The target is a pentatricopeptide repeat-containing protein from a monocot (Liliopsida), possibly a single domain: MGRRWVAVGLVGEGRRVWEGMGRRGVKKGVEHYTCMVDLLGRRGHVEEAEALIVEGMVMEEGVEPDEAMWAALLGACRVHGRVDVAERVAQRIYG

The starting binder is a nanobody, numbered sequentially rather than by an antibody scheme: QVQLVESGGGLVQPGRSLRLSCAASGYTRPFYYMAWYRQAPGKQRELVASIIRDGSTNYADSVKGRFTISRDNGKNTVYLQMNSLKPEDTAVYYCNVEAFGYWGQGTQVTVSS

The target site is mostly helical. It combines glutamates (Glu47, Glu48, Glu50, Glu55, Glu60), nonpolar residues (Trp18, Met36, Ala51, Leu52, Val54, Met59) and arginines (Arg15, Arg82, Arg88). All structures and effects on binding here are computed, and none has been tested experimentally.

Each variant is compared with the template, the best design so far. Substitutions are always in the binder.

What does Phe100Leu/Gly101Lys do in CDR3?

Result: The modelled interaction gets stronger, and this becomes the template. Leu100 keeps phenylalanine's packing on target Arg15, Trp18, Met36 and Leu52, losing only Leu40. Where glycine had no steady contact, Lys101 forms a salt bridge with target Glu60. That charge pair plausibly explains the gain, though neither substitution is tested alone.

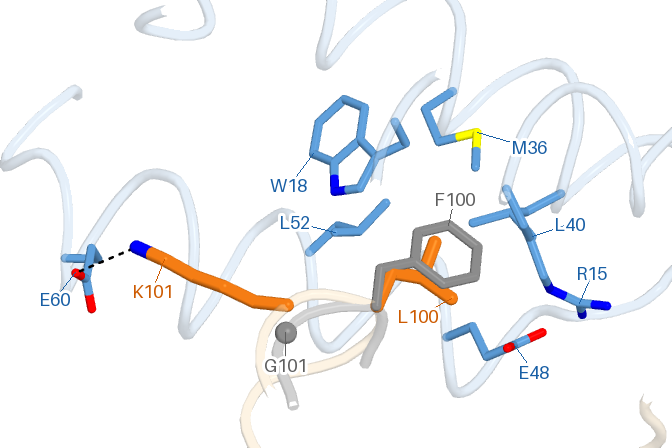
Phe100Leu/Gly101Lys, with old side chains gray, new ones orange and target residues, including Trp18, Leu52 and Glu60, blue. These views use one predicted model apiece and draw its polar contacts as dashes; only those that persist from model to model count as bonds in the text.

How does Phe31Arg/Tyr32Ile in CDR1 fare?

Result: The modelled interaction is far weaker, with no reliable placement of the binder. Phe31 only grazes target Glu55, but Tyr32 hydrogen-bonds to target Glu50, packs on Val54 and Glu55, and bonds to Glu55 through the backbone. Isoleucine lacks both ring and hydroxyl, making it the likelier cause.

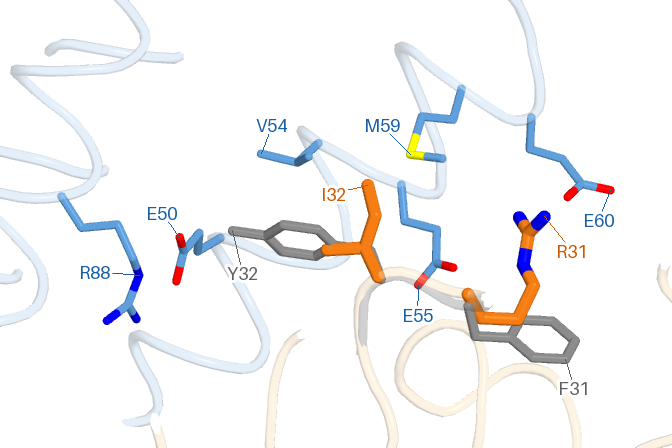
Phe31Arg/Tyr32Ile, laid onto the template's pose, near target Glu50, Val54 and Glu55.

What follows from Thr28Ser/Arg53Ser, in CDR1 and CDR2?

Result: The modelled interaction strengthens, and both serines are carried forward. Neither holds a steady target contact, and the old Arg53 only brushed target Met59. Binder Arg29 and Tyr32 gain packing on that methionine, so the benefit may be indirect.

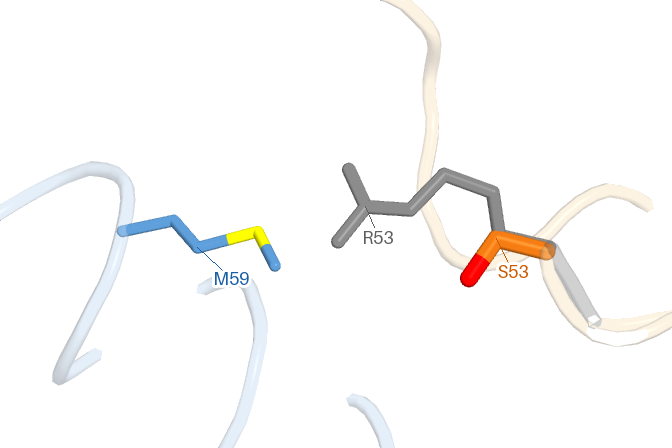
Arg53Ser beside target Met59.

What happens with Tyr32Val/Leu100Asn?

Result: This variant has a much weaker modelled interaction and no dependable pose. Valine cannot supply tyrosine's hydrogen bond to target Glu50, while asparagine puts a polar amide where leucine rests on target Trp18. Either could be responsible.

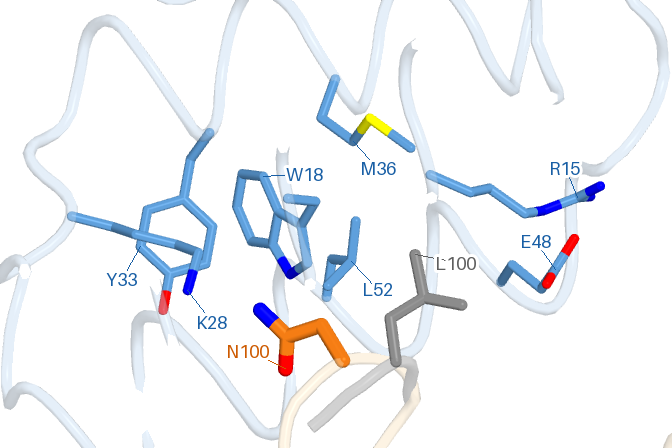
Leu100Asn, laid onto the template's pose, near target Trp18, Met36 and Leu52.

What about Ala99Lys/Leu100Tyr in CDR3?

Result: The modelled interaction weakens sharply, leaving the pose uncertain. Binder Ala99 sits against target Ala51 and Leu52, a nonpolar spot probably ill suited to a long, charged lysine. Tyrosine also brings a hydroxyl to the position facing target Trp18.

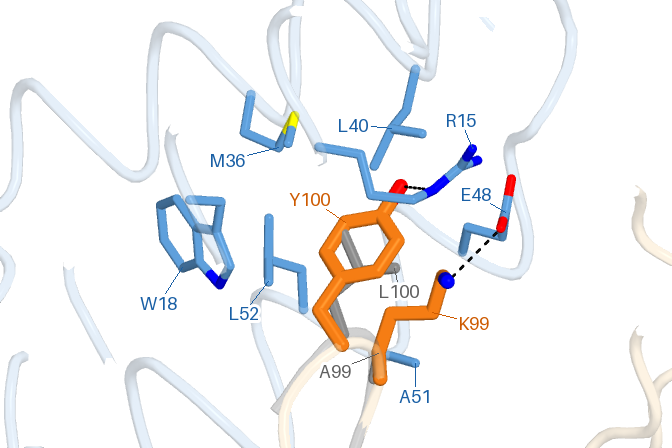
Ala99Lys/Leu100Tyr near target Trp18, Ala51 and Leu52.

How does Tyr32Arg/Ser50Arg compare?

Result: The modelled interaction gets far weaker, and no trustworthy pose emerges. Arginines might seem to suit an acidic site, but one replaces the ring lying on target Val54, Glu55 and Met59. The other adds bulk in CDR2, where serine just reaches target Glu47. Charge apparently does not make up for fit.

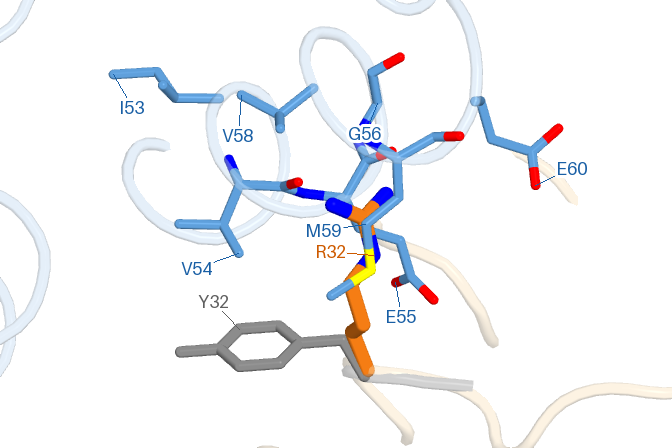
Tyr32Arg, laid onto the template's pose, near target Val54, Glu55 and Met59.

What is the effect of Arg29Lys/Leu100Trp?

Result: The modelled interaction is about the same, so the template stays. Trp100 packs widely, on target Arg15, Trp18, Met36, Leu40, Glu48 and Leu52, and hydrogen-bonds to Glu48. In CDR1, however, Lys29 loses arginine's salt bridges to target Glu55 and Glu60 and only skims Met59 and Glu60. Gain and loss may cancel, amid smaller shifts in framework contacts.

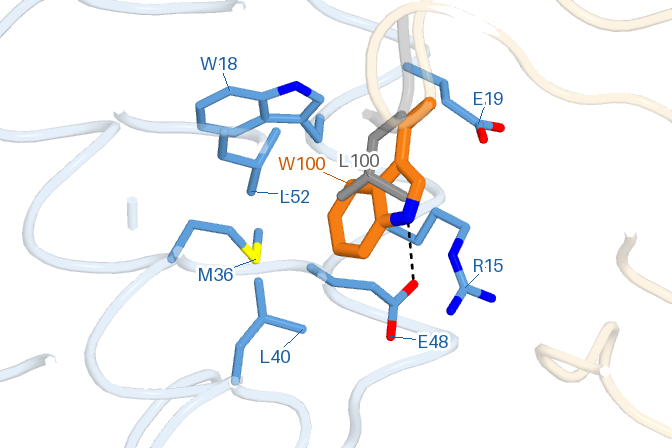
Leu100Trp among target Arg15, Trp18, Met36, Glu48 and Leu52.

What does Tyr33Ala/Ile52Val do?

Result: A large weakening of the modelled interaction follows, with no convincing pose. In the template, Tyr33 in CDR1 packs on target Glu47 and Ala51, and Ile52 in CDR2 on target Arg88. Shortening both probably removes surface that seats the binder.

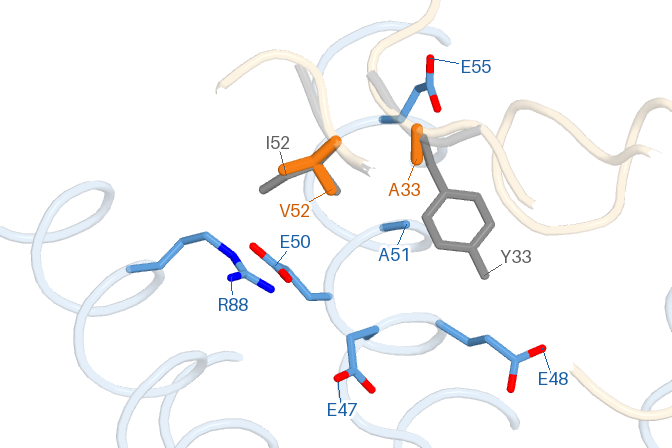
Tyr33Ala/Ile52Val, laid onto the template's pose, near target Glu47, Ala51 and Arg88.

How does Tyr32Val/Asn58Arg fare?

Result: The modelled interaction is much weaker, and the binder's position is unresolved. Besides losing the Tyr32 ring, this variant replaces Asn58 in CDR2, which hydrogen-bonds to target Glu47 and Arg82. An amide can serve both partners, whereas arginine could be repelled by Arg82.

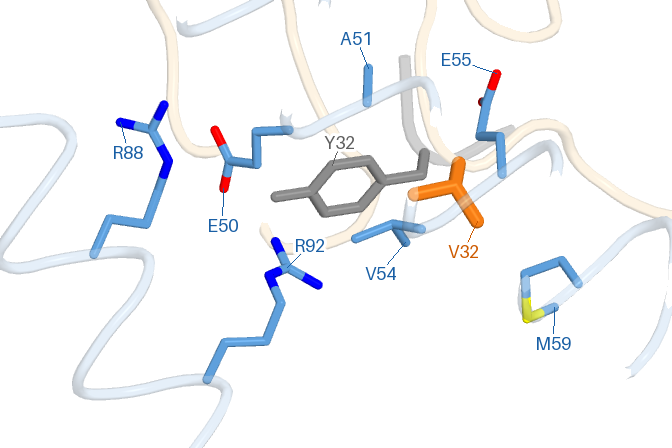
Tyr32Val near target Glu50, Val54, Glu55 and Met59.

What happens with Asn58Lys/Leu100Tyr?

Result: The modelled interaction falls far below the template's, without a reliable pose. Lysine brings positive charge near target Arg82, and tyrosine replaces the leucine on target Trp18. Size alone seems an unlikely problem at position 100, since tryptophan fits. The hydroxyl may matter, but its effect is not isolated.

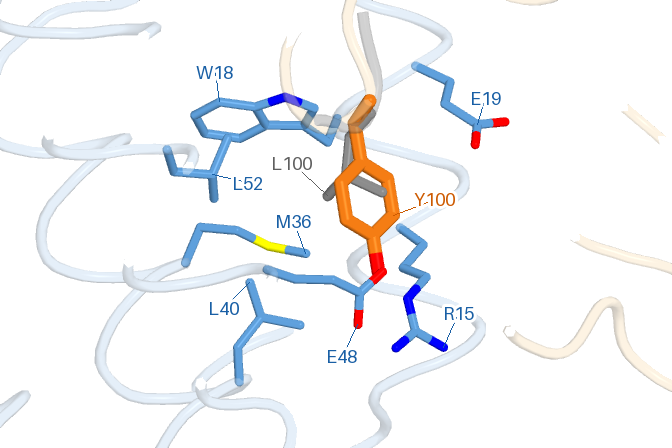
Leu100Tyr, laid onto the template's pose, near target Trp18, Met36 and Leu52.

What follows from Tyr27Leu/Glu98Gly, in CDR1 and CDR3?

Result: The modelled interaction gets stronger, making this the new template. Binder Glu98 pressed its negative charge against target Glu55 and Glu60, whereas glycine merely grazes Glu55. Relief of that repulsion may outweigh the losses: Leu27 gives up tyrosine's hydrogen bond and packing with target Glu60, and Leu100 leaves target Trp18.

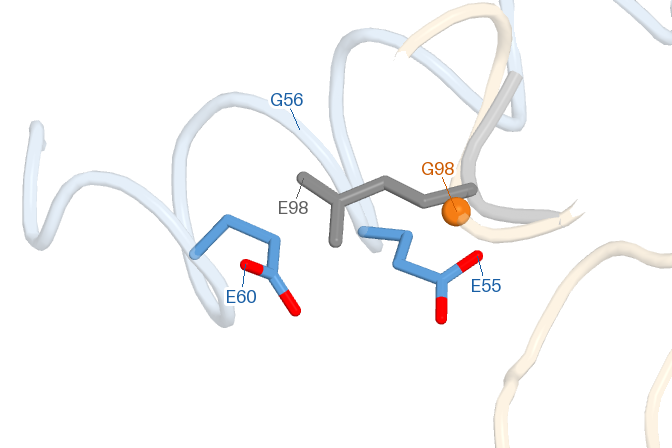
Glu98Gly beside target Glu55 and Glu60.

What about Ser50Asn/Gly98Asn?

Result: The modelled interaction weakens, and the template stays. Asn50 packs on target Glu47 and Asn98 on target Glu55, where their predecessors hardly touched, and binder Tyr33 and Leu100 also regain packing. These added contacts do not explain the decline.

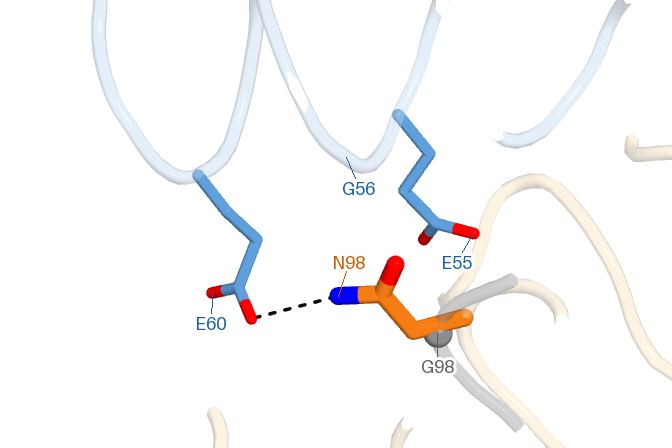
Gly98Asn beside target Glu55 and Glu60.

How does Phe31Asn/Lys101Asn compare?

Result: The modelled interaction becomes far weaker, and the pose is in doubt. Neutral asparagine cannot keep the salt bridge from Lys101 to target Glu60. Phe31 has little target contact to lose, although it could help shape CDR1.

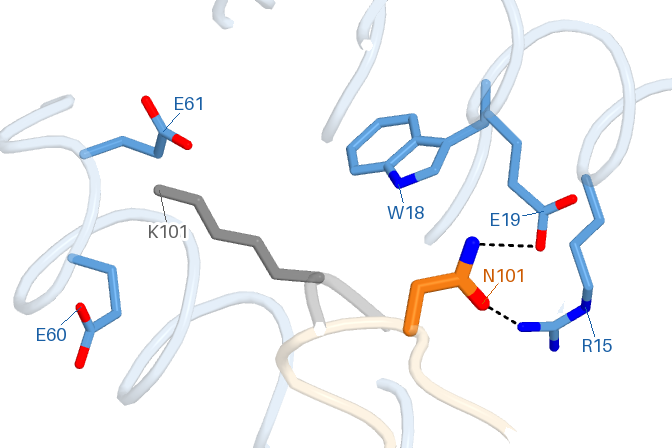
Lys101Asn near target Glu60 and Glu61.

What is the effect of Phe31Trp/Tyr32Asn?

Result: The modelled interaction is much weaker. Trp31 gains packing on target Glu55 and Glu60, but Asn32 retains only the backbone hydrogen bond to Glu55. The bond to target Glu50 and the packing on Val54, Glu55 and Met59 disappear, and binder Ala99 loses target Ala51 and Leu52. Contacts gained nearby apparently cannot replace the tyrosine.

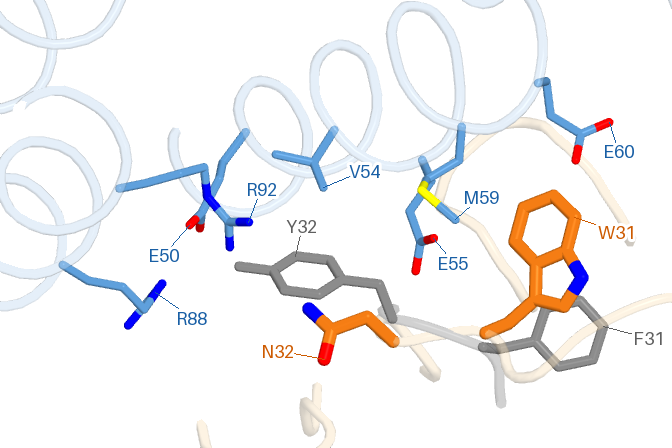
Phe31Trp/Tyr32Asn near target Glu50, Val54, Glu55 and Glu60.

What does Leu27Tyr/Asn58Asp do?

Result: It gives a weaker modelled interaction and is not kept. Tyr27 restores its hydrogen bond and packing with target Glu60. Asp58 trades packing on target Glu47 for salt bridges with Arg82 and Arg88, but lies close to target Asp84. Like-charge repulsion may offset those bridges, suggesting that this mixed patch suits a neutral residue.

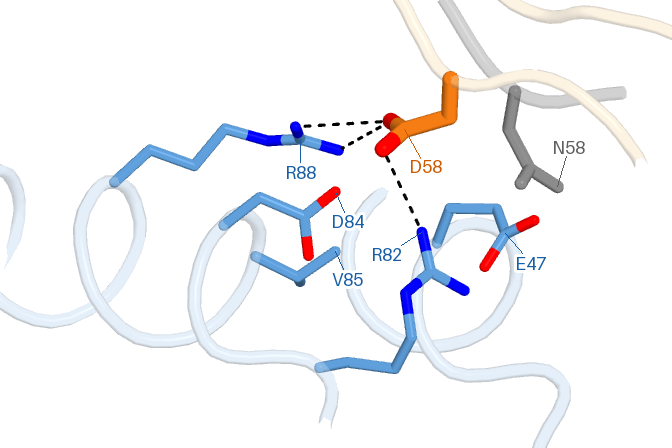
Asn58Asp among target Glu47, Arg82, Asp84 and Arg88.

How does Phe31Gln/Lys101Arg fare?

Result: The modelled interaction is essentially unchanged, and the template stays. Gln31 packs on target Glu55, which phenylalanine only grazed. Arg101 shifts the salt bridge from target Glu60 to Glu61, packs on Glu60 and hydrogen-bonds to the target's Tyr33. Either positive side chain seems workable here.

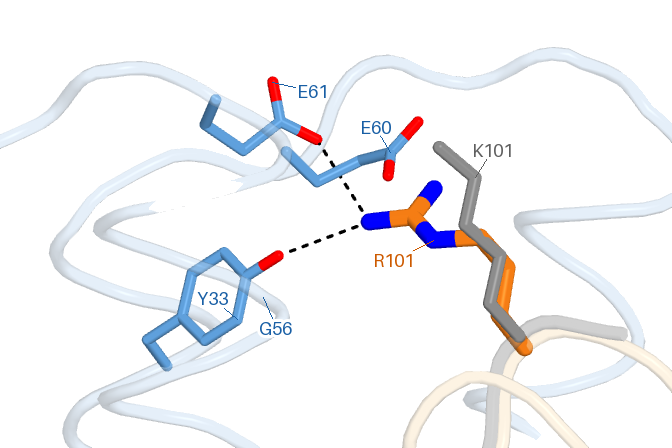
Lys101Arg near target Tyr33, Glu60 and Glu61.

What happens with Phe31His/Tyr33His?

Result: The modelled interaction weakens greatly, with no dependable pose. Binder Tyr33 packs on target Ala51 and makes a backbone hydrogen bond to Glu55, and the smaller, more polar histidine may not preserve that arrangement. A contribution from His31 cannot be excluded.

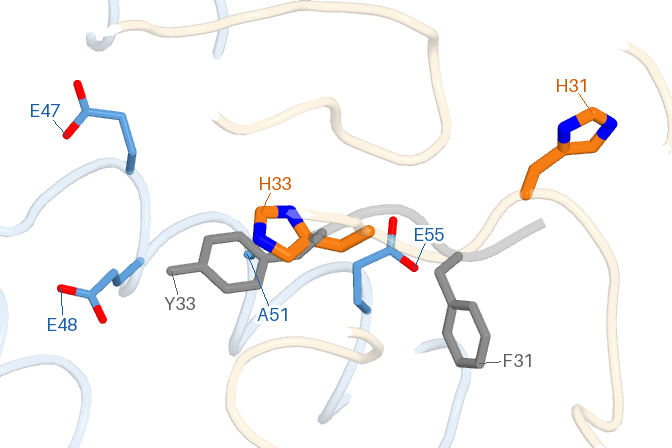
Phe31His/Tyr33His near target Glu47, Ala51 and Glu55.

The best design carries Tyr27Leu/Thr28Ser/Arg53Ser/Glu98Gly/Phe100Leu/Gly101Lys, and its modelled interaction is far stronger than the starting binder's, with a confidently predicted interface: QVQLVESGGGLVQPGRSLRLSCAASGLSRPFYYMAWYRQAPGKQRELVASIISDGSTNYADSVKGRFTISRDNGKNTVYLQMNSLKPEDTAVYYCNVGALKYWGQGTQVTVSS

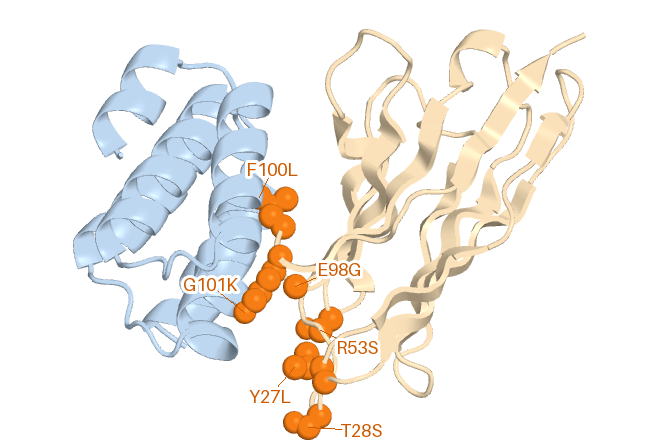
The final complex, with the target pale blue, the binder pale orange and side chains that differ from the start as orange spheres.

The predictions favor tyrosines at binder positions 32 and 33, the first bonding to target Glu50 and covering Val54, Glu55 and Met59, the second resting on Ala51. Every variant replacing either has a far weaker modelled interaction, though always alongside another substitution. Around target Glu55 and Glu60, they favor arginine at binder position 29, lysine or arginine at 101, and glycine at 98.

The target's nonpolar patch around Leu52 appears to suit a small Ala99 and a hydrophobic residue at 100, leucine in the best design. Binder Tyr37 bonds to target Glu48, Arg45 makes a backbone bond to target Arg15, Ile52 packs on target Arg88, and neutral Asn58 lies on target Glu47.

The predictions argue against an acid at binder position 98, either charge at 58, asparagine or tyrosine at 100, larger side chains at 50 or 99, and losing the positive charge at 101. Because all substitutions come in pairs, each of these preferences remains an inference.